# Substitutions in an antibody Fv directed at a Carnobacterium methyltransferase

An arginine on a helix, long and positively charged, was the most distinctive residue of the site, which also took in hydrophobic strand residues and several loops. The target was the DNA repair protein methylated-DNA--protein-cysteine methyltransferase from Carnobacterium, possibly a single domain of it. Structures and binding effects alike came from a predictive model, not from measurement.

Target sequence: MLINSPIGFLHILEDQQGITNIIFVNEEEALAIKKVTTGPFGKQLALELERYFSGELKKFTVPLSLQVGTPFQQHVWQALQNVPYGSTQSYADIAVAIENPKAVRAIGQANRNNPLPIVIPCHRIIGKNGSMTGYSGASEIGIAKKRYLLALEKNNCVSAR

Starting Fv: VH: EVQLVQSGAELKKPGESLKISCKASGYSFTSYYIVWVRQMPGEGLEWMGSIYPDDSDTRYSLSFEGRVTFSVDKSTTTAYLQWSSLKVSDSAIYYCARPMRPANFLFGLAPWGQGTLVTVSS VL: DIVMTQSPSSLSASVGDRVTITCRASQSISHLLNWYQQKPGKAPKVLIYAASILRSGIPSRFSGSGSGSHFTLTISSLQPEDFATYYCQENSVPPYITFGQGTKVEIK

The two are predicted to dock like this:
């Protein structure tokens, strides 16, 4: 499934259990994908992404299928899902949350290798001093996209506690 | 013009040390993994490991852990592969490669270096 | 560790033939599979990524399919320049990757 969004084209992949990948593609790559059949999870995510980018949706409910990554990476991705809409945390905060405070560099690696950007909110993790750079370089999301998502969430974060 | 240019062919004897290089140009060196791949004569591609130049985070394949060392020099945008003691079985072509995307492997490896032939013989 | 098994390890074919190469993963890798072509004395090049996405500039006679643990590369009408060795490669546990053992396509 292909979705046009304010931060680019998204290729959505799914299995029988849920969404497996969200992949950023350029216009040329998007043309190659046009004939992919959309399943029920892809249709749900498309509606949720539309509402998310409009500022209406604060929490995704589409089922996710995390079939890849090491147990450590999956633990990190699960901890990222607990970072609230409109909030940010540091890599050190995530290290504490997974009870592995020495693993800050490995968390940076896991964050940049997130198979489900936007829905698993890797963009909500920033440097302790507010730095937008990720550990070990840029994620697939990129710094410009991260800034867009954070600004969107900040501008639409009202009354929610 | 993203490029990886590797050092020239090596003829070595068993027990000697060796360090080969992979010079990167045309992109932000610290934003992309460098991958090392071995190809023994007439054989397939073997992932040896990956290094992230920003922080030198290194992952070795089980077959190569303890047998080789990866390093980078950010100031010269160069990655290195080294052995402390070569064996005849290390005779192969060694490639460096970069993933197409920053910090992930979703779209495969491109570009590749041209390869460095290492011949180890008595 | 993930094991990638290609079938066949080699095949002989004529120009114009339809060629199918399979790749199996020892566990689910979702769609995180790439296909490479390597000609003698050259570095490999990416043909297909994410199981089915054709890289820009690769001829449309190449196609990929599959998900989970079973994948295929198809060449619909083999051309003289397609005689090469083909590799699958998984990337489900970054920065770790695994290549299949390769499939050599030879002229009959």
């Amino acid at each position: 499934m292909l979705i046009n969004s304010p931060i680019g084209f998204l290729h959505i992949l799914e299995d029988q259990q849920g969404i497996t990948n969200i992949i950023f593609v350029n216009e040329e790559e998007a043309l190659a994908i046009k004939k992919v059949t959309t399943g029920p999870f892809g249709k749900q995510l498309a509606l949720e992404l539309e509402r998310y980018f409009s500022g209406e949706l604060k929490k995704f409910t589409v089922p996710l299928s995390l079939q890849v990554g090491t147990p450590f990476q999956q633990h990190v991705w699960q901890a990222l899902q607990n970072v609230p809409y409109g909030s940010t945390q540091s890599y050190a905060d995530i290290a504490v949350a997974i009870e592995n405070p020495k693993a800050v560099r490995a968390i940076g690696q896991a964050n940049r290798n997130n198979p489900l950007p936007i829905v698993i909110p890797c963009h909500r993790i920033i440097g302790k001093n507010g730095s937008m750079t990720g550990y070990s370089g840029a994620s697939e999301i990129g710094i410009a996209k991260k800034r867009y998502l954070l600004a969107l969430e900040k501008n639409n974060c009202v009354s929610a506690r | 013009e993203v490029q990886l240019v590797q050092s020239g062919a090596e003829l070595k004897k068993p027990g000697e040390s060796l360090k080969i290089s992979c010079k990167a140009s045309g992109y932000s060196f610290t934003s992309y993994y460098i991958v090392w791949v071995r190809q023994m004569p007439g054989e397939g591609l073997e992932w040896m490991g990956s290094i992230y130049p920003d922080d030198s985070d290194t992952r070795y394949s089980l077959s190569f852990e303890g047998r080789v060392t990866f390093s980078v020099d950010k100031s010269t945008t160069t990655a290195y592969l080294q052995w402390s003691s070569l064996k005849v079985s290390d005779s192969a072509i060694y490639y460096c490669a970069r993933p197409m995307r920053p910090a992930n492997f979703l779209f495969g490896l491109a570009p590749w270096g041209q390869g460095t032939l290492v011949t180890v013989s008595s | 560790d993930i094991v990638m098994t290609q079938s066949p390890s080699s095949l002989s074919a004529s120009v114009g033939d339809r060629v199918t190469i399979t790749c199996r993963a020892s566990q689910s890798i979702s769609h995180l599979l790439n296909w490479y072509q390597q000609k003698p004395g050259k570095a490999p090049k990416v043909l297909i990524y994410a199981a089915s996405i054709l890289r820009s500039g690769i001829p449309s006679r190449f196609s990929g399919s599959g998900s989970g643990s079973h994948f295929t590369l198809t060449i619909s009408s083999l051309q003289p320049e397609d005689f090469a060795t083909y590799y699958c490669q998984e990337n489900s546990v970054p920065p770790y990757i695994t290549f299949g053992q390769g499939t050599k396509v030879e002229i009959k």

Numbering ran sequentially along each chain rather than by an antibody scheme. Binder residues were labelled VH or VL, and unlabelled residues, such as that arginine, Arg112, belonged to the target. A script chose the substitutions, and each mutant was built on and compared with the reference, the best design up to that point.

## VH p.Phe107Leu

VH Phe107 in CDR-H3 lay against Ile23, Val25 and Glu29. With leucine in its place, computed binding went up sharply, and the mutant became the reference.

The leucine only grazed Val25 and Glu29, but the pose shifted. VH Ser31 gained a hydrogen bond to the Ser139 backbone, VH Tyr33 gained one to Asn113, and VH Asp57 met Gln109. VH Asp55 lost its salt bridge to Arg105, and VH Asn104 its hydrogen bond to Glu140. The smaller side chain probably let the whole Fv settle more favorably.

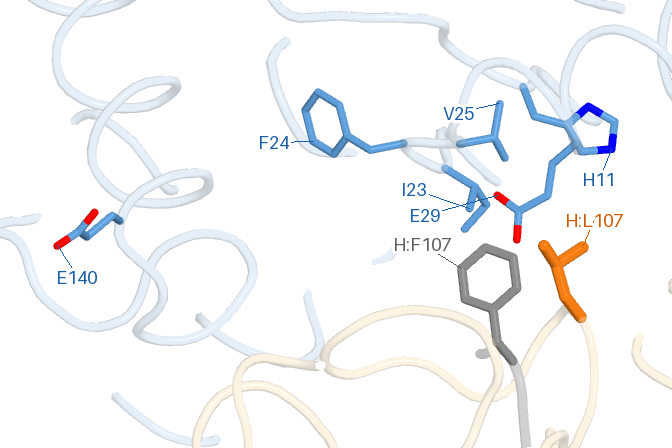
VH p.Phe107Leu near Ile23, Val25 and Glu29, with the old side chain gray, the new one orange and target residues blue. The close-ups each come from a single predicted structure, whose polar contacts are dashed; the text counts only contacts that most of the models share.

## VH p.Arg101Leu/VL p.Ile53Leu

VH Arg101 in CDR-H3 touched Val25, hydrogen-bonded to the Phe24 backbone and formed a salt bridge with Glu29, while VL Ile53 in CDR-L2 rested on Val36. The double mutant was predicted to bind more tightly, and both substitutions were carried forward.

VH Leu101 contacted Ile23 and VL Leu53 stayed on Val36, although VH Ala103 lost a backbone hydrogen bond to Asn113. Hydrophobic contact with the strand may have outweighed the lost polar bonds, but neither substitution was tested alone.

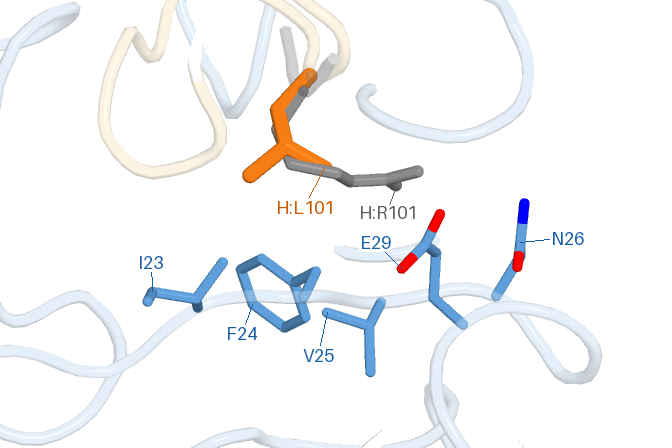
VH p.Arg101Leu beside Ile23, Phe24, Val25 and Glu29.

## VL p.Ile29Arg

VL Ile29 in CDR-L1 made only marginal contact with Val68. Predicted affinity was lower with arginine, and the reference stood. The new side chain scarcely reached Gln67, and VL Ser92 came away from Val68, suggesting that the isoleucine had helped to position the neighboring loops.

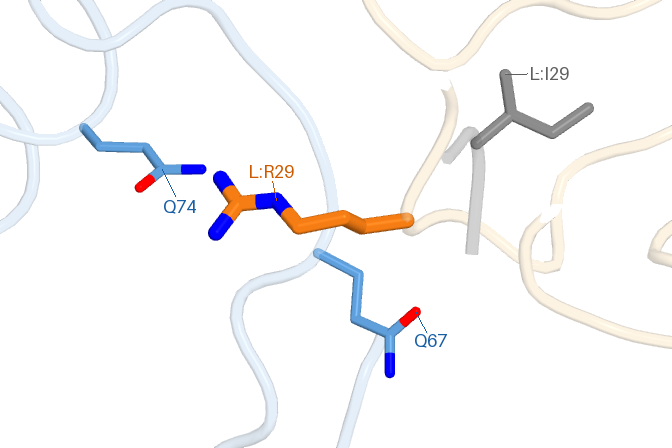
VL p.Ile29Arg near Gln67 and Gln74, with the old binder superimposed on the new pose.

## VH p.Leu107Arg/VL p.Leu53Gln

VH Leu107 brushed Glu29, and VL Leu53 sat against Val36. Replacing both had a strongly negative predicted effect, so the leucines stayed.

VH Arg107 lay against Glu29 without forming a salt bridge, VL Gln53 merely skimmed Ile33 and Lys35, and VL Tyr49 lost its hold on His11. Polar side chains probably suited this largely hydrophobic region poorly, though their separate costs were unknown.

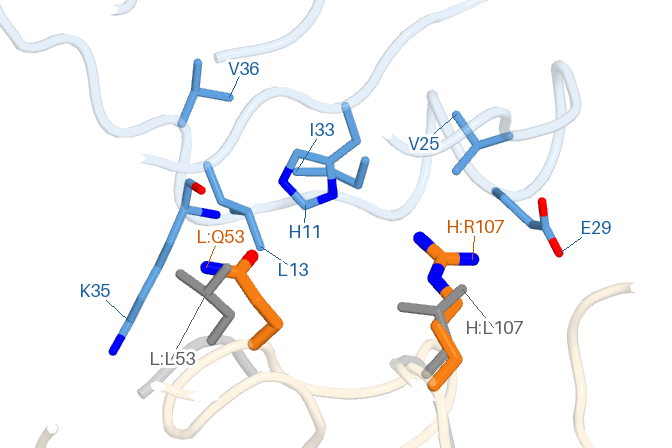
VH p.Leu107Arg/VL p.Leu53Gln with His11, Glu29, Ile33, Lys35 and Val36.

## VH p.Asp57Leu

VH Asp57 in CDR-H2 contacted Gln109 and formed a salt bridge with Arg112. The leucine mutant was far inferior by the score and was discarded.

Leucine kept the Gln109 contact but could not pair with the arginine's charge. New contacts from VH Tyr33 to Arg112 and from the VL Pro94 backbone to Asn113 did not compensate, which pointed to the carboxylate as the important feature.

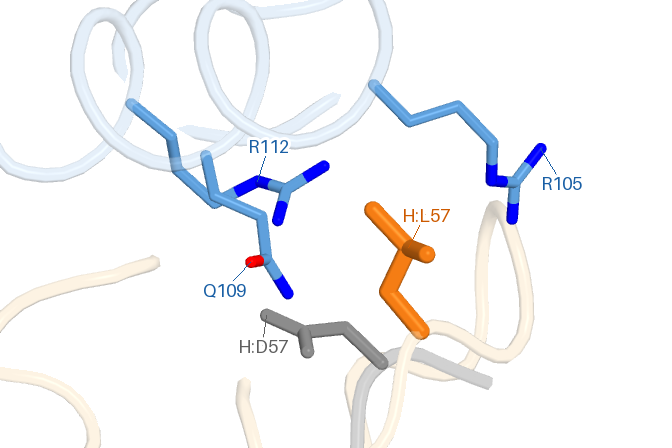
VH p.Asp57Leu beside Arg105, Gln109 and Arg112.

## VL p.Ser30Gly

VL Ser30 in CDR-L1 lay just within reach of Asp15 and Val68. Glycine left computed binding essentially unchanged and was not adopted. Only a faint contact with Val68 remained, so the hydroxyl had apparently contributed little.

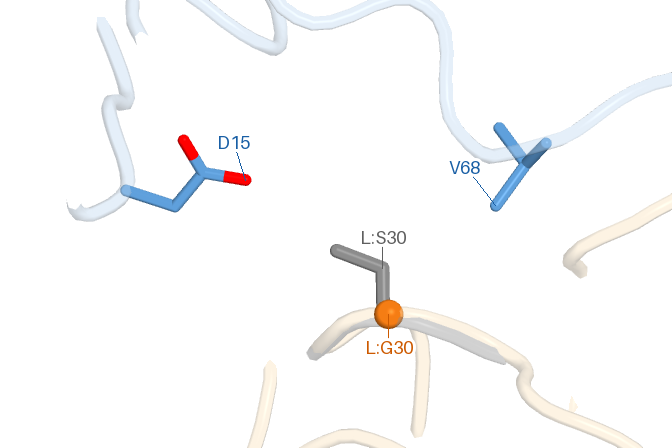
VL p.Ser30Gly near Asp15 and Val68.

## VH p.Ser28Asp

VH Ser28 in CDR-H1 lightly touched Ser139. Predicted affinity was about the same with aspartate, and the reference was retained. The aspartate fitted more closely against Ser139, but this contact seemed too peripheral to matter.

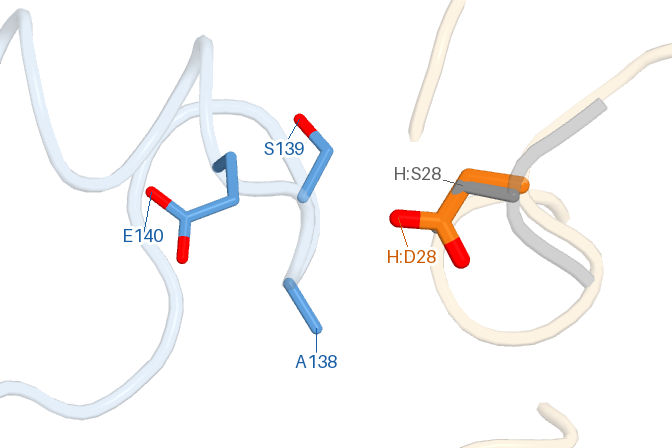
VH p.Ser28Asp alongside Ala138, Ser139 and Glu140.

## VH p.Asp55Ser/VL p.Pro94Tyr

VH Asp55 in CDR-H2 made a salt bridge with Arg112 and a backbone hydrogen bond to Arg105. VL Pro94 in CDR-L3 rested on Asn113 and bonded through its backbone to Gln73. Computed binding went down steeply when both were replaced, and the mutant was rejected.

The complex could not be modelled reliably, leaving no new contacts to interpret. Losing a charged partner for Arg112 and exchanging a rigid proline for a bulky aromatic were both plausible causes.

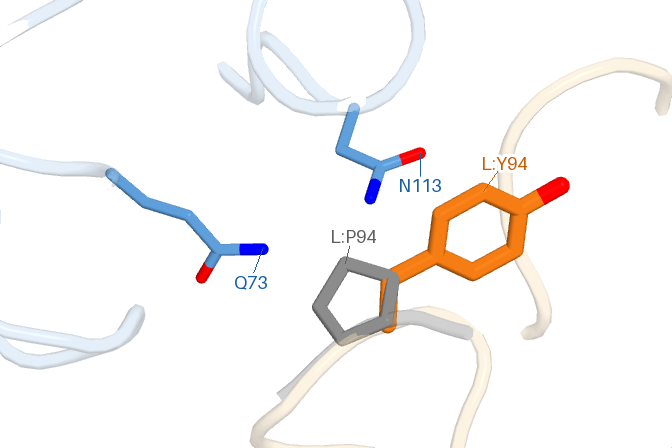
VL p.Pro94Tyr with Gln73 and Asn113.

## VL p.Ser30Trp/VL p.Ser56Leu

VL Ser30 grazed Asp15 and Val68, while VL Ser56 in CDR-L2 contacted Ala32. The mutant was predicted to bind much more weakly, and both serines were kept.

VL Trp30 leaned on Gln67, and VL Leu56 added a hydrogen bond between its backbone and that of Ala32. VH Ser31 gained a bond to Ser139, but VH Tyr52 lost one to the Ala138 backbone and VL Ser92 left Val68. Added bulk at either position may have disturbed the wider fit.

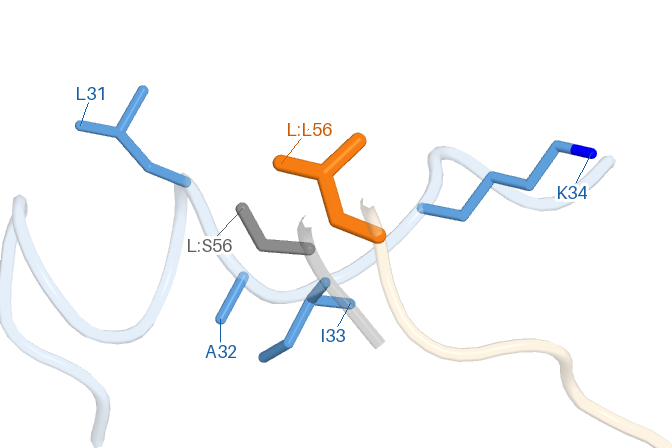
VL p.Ser56Leu near Leu31, Ala32, Ile33 and Lys34.

## VH p.Ser31Lys/VL p.Ser56Asp

VH Ser31 in CDR-H1 fitted against Gly137 and Ser139, hydrogen-bonding to the latter's backbone, and VL Ser56 touched Ala32. The predicted effect of the pair was negative, and neither was retained.

VH Lys31 still touched Ser139 but lost the hydrogen bond and the Gly137 contact, and VH Tyr52 lost its bond to Ala138. VL Asp56 gained a backbone bond with Ala32, as leucine had. Lysine may have been too long for the target loop, although replacement of VL Ser56 was common to this mutant and the previous one.

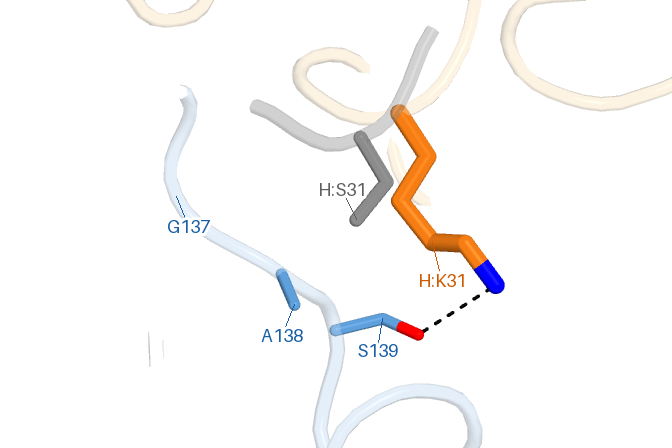
VH p.Ser31Lys beside Gly137, Ala138 and Ser139.

## VH p.Leu101Phe/VL p.Leu53Ile

VH Leu101 lay on Ile23, and VL Leu53 on Val36. Predicted affinity was far lower after the two substitutions, so the reference held.

VH Phe101 contacted Val25 and Glu29 instead of Ile23, whereas VL Ile53 remained on Val36. Like the original arginine, phenylalanine missed Ile23, a likely source of the loss. However, both had been paired with VL Ile53, whose contribution could not be excluded.

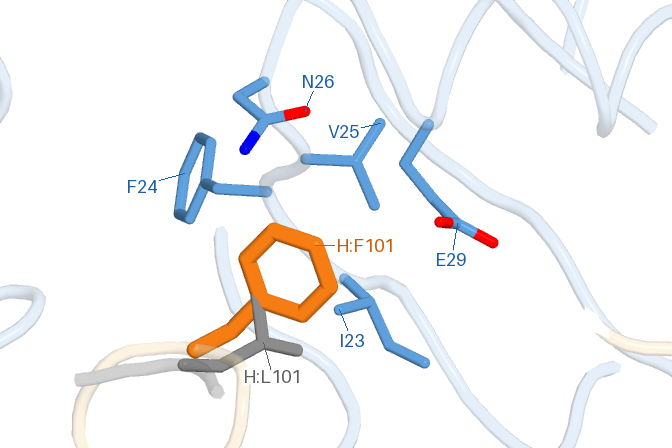
VH p.Leu101Phe with Ile23, Val25 and Glu29.

## VH p.Asp57Ser/VL p.Tyr49Pro

VH Asp57 engaged Gln109 and Arg112, and the framework residue VL Tyr49 lay against His11 and hydrogen-bonded to it. By the score, this mutant was greatly inferior, and it was set aside.

VH Ser57 made only glancing contacts with Arg105, Gln109 and Arg112, as did VL Pro49 with Ile33. VH Leu101 gained contact with Glu29, and VL Leu54 a backbone bond with Lys34, but these probably could not offset the lost salt bridge and His11 interactions. Proline may also have strained the framework.

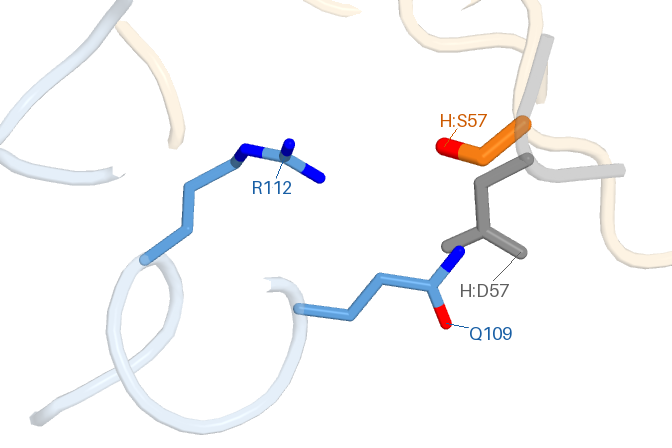
VH p.Asp57Ser near Gln109 and Arg112.

## VL p.Ser92Lys

VL Ser92 in CDR-L3 contacted Val68 and shared a backbone hydrogen bond with Gly69. With lysine, computed binding went up, and this mutant became the reference.

The lysine preserved the Gly69 bond and added one to the Gln67 backbone, probably because its longer side chain could reach a carbonyl there. VH Ser28 closed on Ser139, VH Leu107 met Ile23 and VH Ala103 regained its bond to Asn113. The bond from VH Tyr52 to Ala138 disappeared here too, so it seemed dispensable.

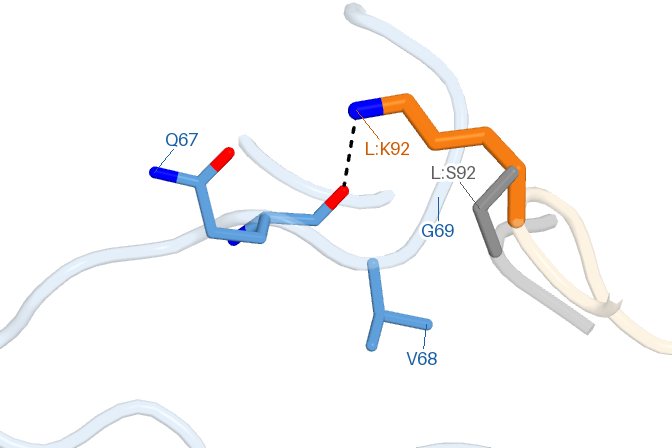
VL p.Ser92Lys alongside Gln67, Val68 and Gly69.

## VL p.Tyr49Trp

VL Tyr49 held His11 through close contact and a hydrogen bond. The tryptophan mutant was predicted to bind more weakly and was dropped. The indole found no stable target contact, VL His31 lost a hydrogen bond to Thr20, and VL Leu53 left Val36. Tyrosine's size and hydroxyl appeared to matter beyond its aromatic character.

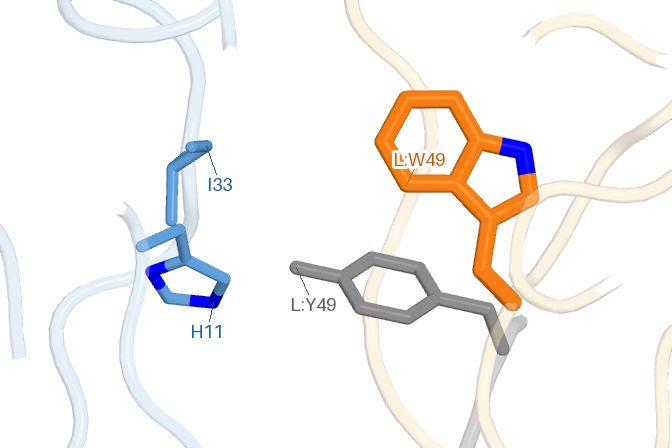
VL p.Tyr49Trp near His11 and Ile33.

## VH p.Ser31Thr

VH Ser31 now touched Gly137 and hydrogen-bonded to the backbones of Ala138 and Ser139. The predicted effect of threonine was neutral, and serine stayed.

Threonine lay against this loop without those bonds, while VH Ser28 left Ser139 and VH Tyr33 lost its hydrogen bond to Arg112. Broader packing may have balanced the losses.

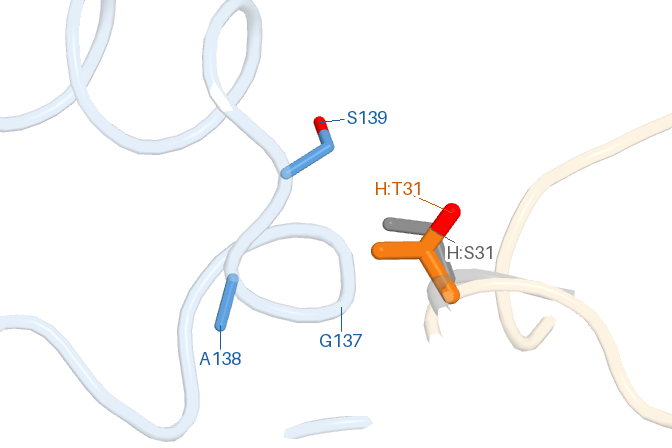
VH p.Ser31Thr with Gly137, Ala138 and Ser139.

## VL p.Leu32Met

VL Leu32 in CDR-L1 sat against Gln67 and Val68. Methionine gave lower predicted affinity and was not kept. It retained only Val68, and contacts from VL His31 to Gln67, VL Leu53 to Leu13 and VL Val93 to Thr70 were lost. The branched leucine probably supported this surface better than a flexible chain could.

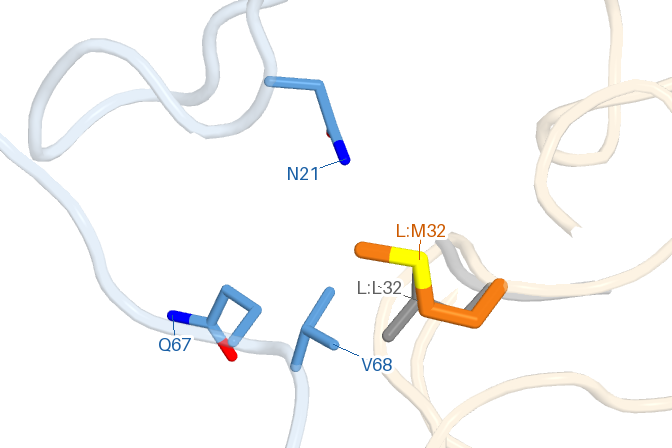
VL p.Leu32Met beside Asn21, Gln67 and Val68.

## VH p.Arg101Leu/VH p.Phe107Leu/VL p.Ile53Leu/VL p.Ser92Lys

The best design overall combined these four substitutions. It was predicted to bind far more tightly than the starting Fv, and its interface was modelled with confidence.

Final Fv: VH: EVQLVQSGAELKKPGESLKISCKASGYSFTSYYIVWVRQMPGEGLEWMGSIYPDDSDTRYSLSFEGRVTFSVDKSTTTAYLQWSSLKVSDSAIYYCARPMLPANFLLGLAPWGQGTLVTVSS VL: DIVMTQSPSSLSASVGDRVTITCRASQSISHLLNWYQQKPGKAPKVLIYAASLLRSGIPSRFSGSGSGSHFTLTISSLQPEDFATYYCQENKVPPYITFGQGTKVEIK

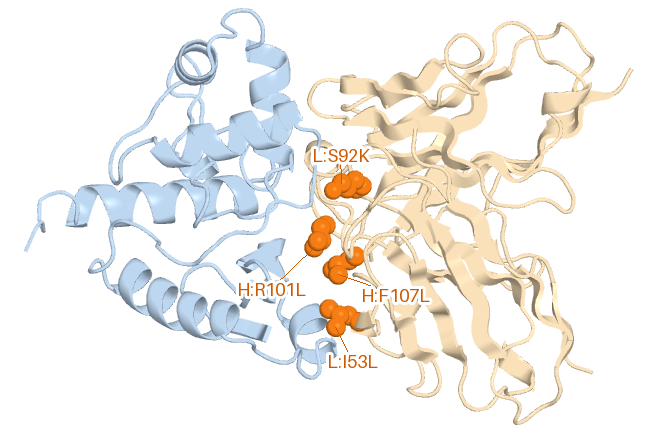
The final complex, with the target pale blue, the binder pale orange and side chains differing from the start as orange spheres.

The predictions favored acidic partners for Arg112, supplied by VH Asp57 and, on less direct evidence, VH Asp55. VH Tyr33 and VH Tyr52 also met the arginine, and VH Arg59 bonded to Gln109. Around Leu13, Ile23 and Val36, they favored medium-sized aliphatic residues: VH Leu107 and the jointly introduced VH Leu101 and VL Leu53, alongside the unchanged VH Leu106. His11 was best served by VL Tyr49, and the loop from Gln67 to Gly69 by the branched VL Leu32 and a long hydrogen-bond donor, VL Lys92. Either serine or threonine sufficed at VH position 31.

The predictions disfavored removing the charge of VH Asp57, and placing phenylalanine at VH position 107, arginine at VL position 29, methionine at VL position 32 or tryptophan at VL position 49. Less certainly, because the substitutions came in pairs, they argued against polar or aromatic replacements for the introduced leucines, bulky residues in place of peripheral serines, and the loss of VL Pro94.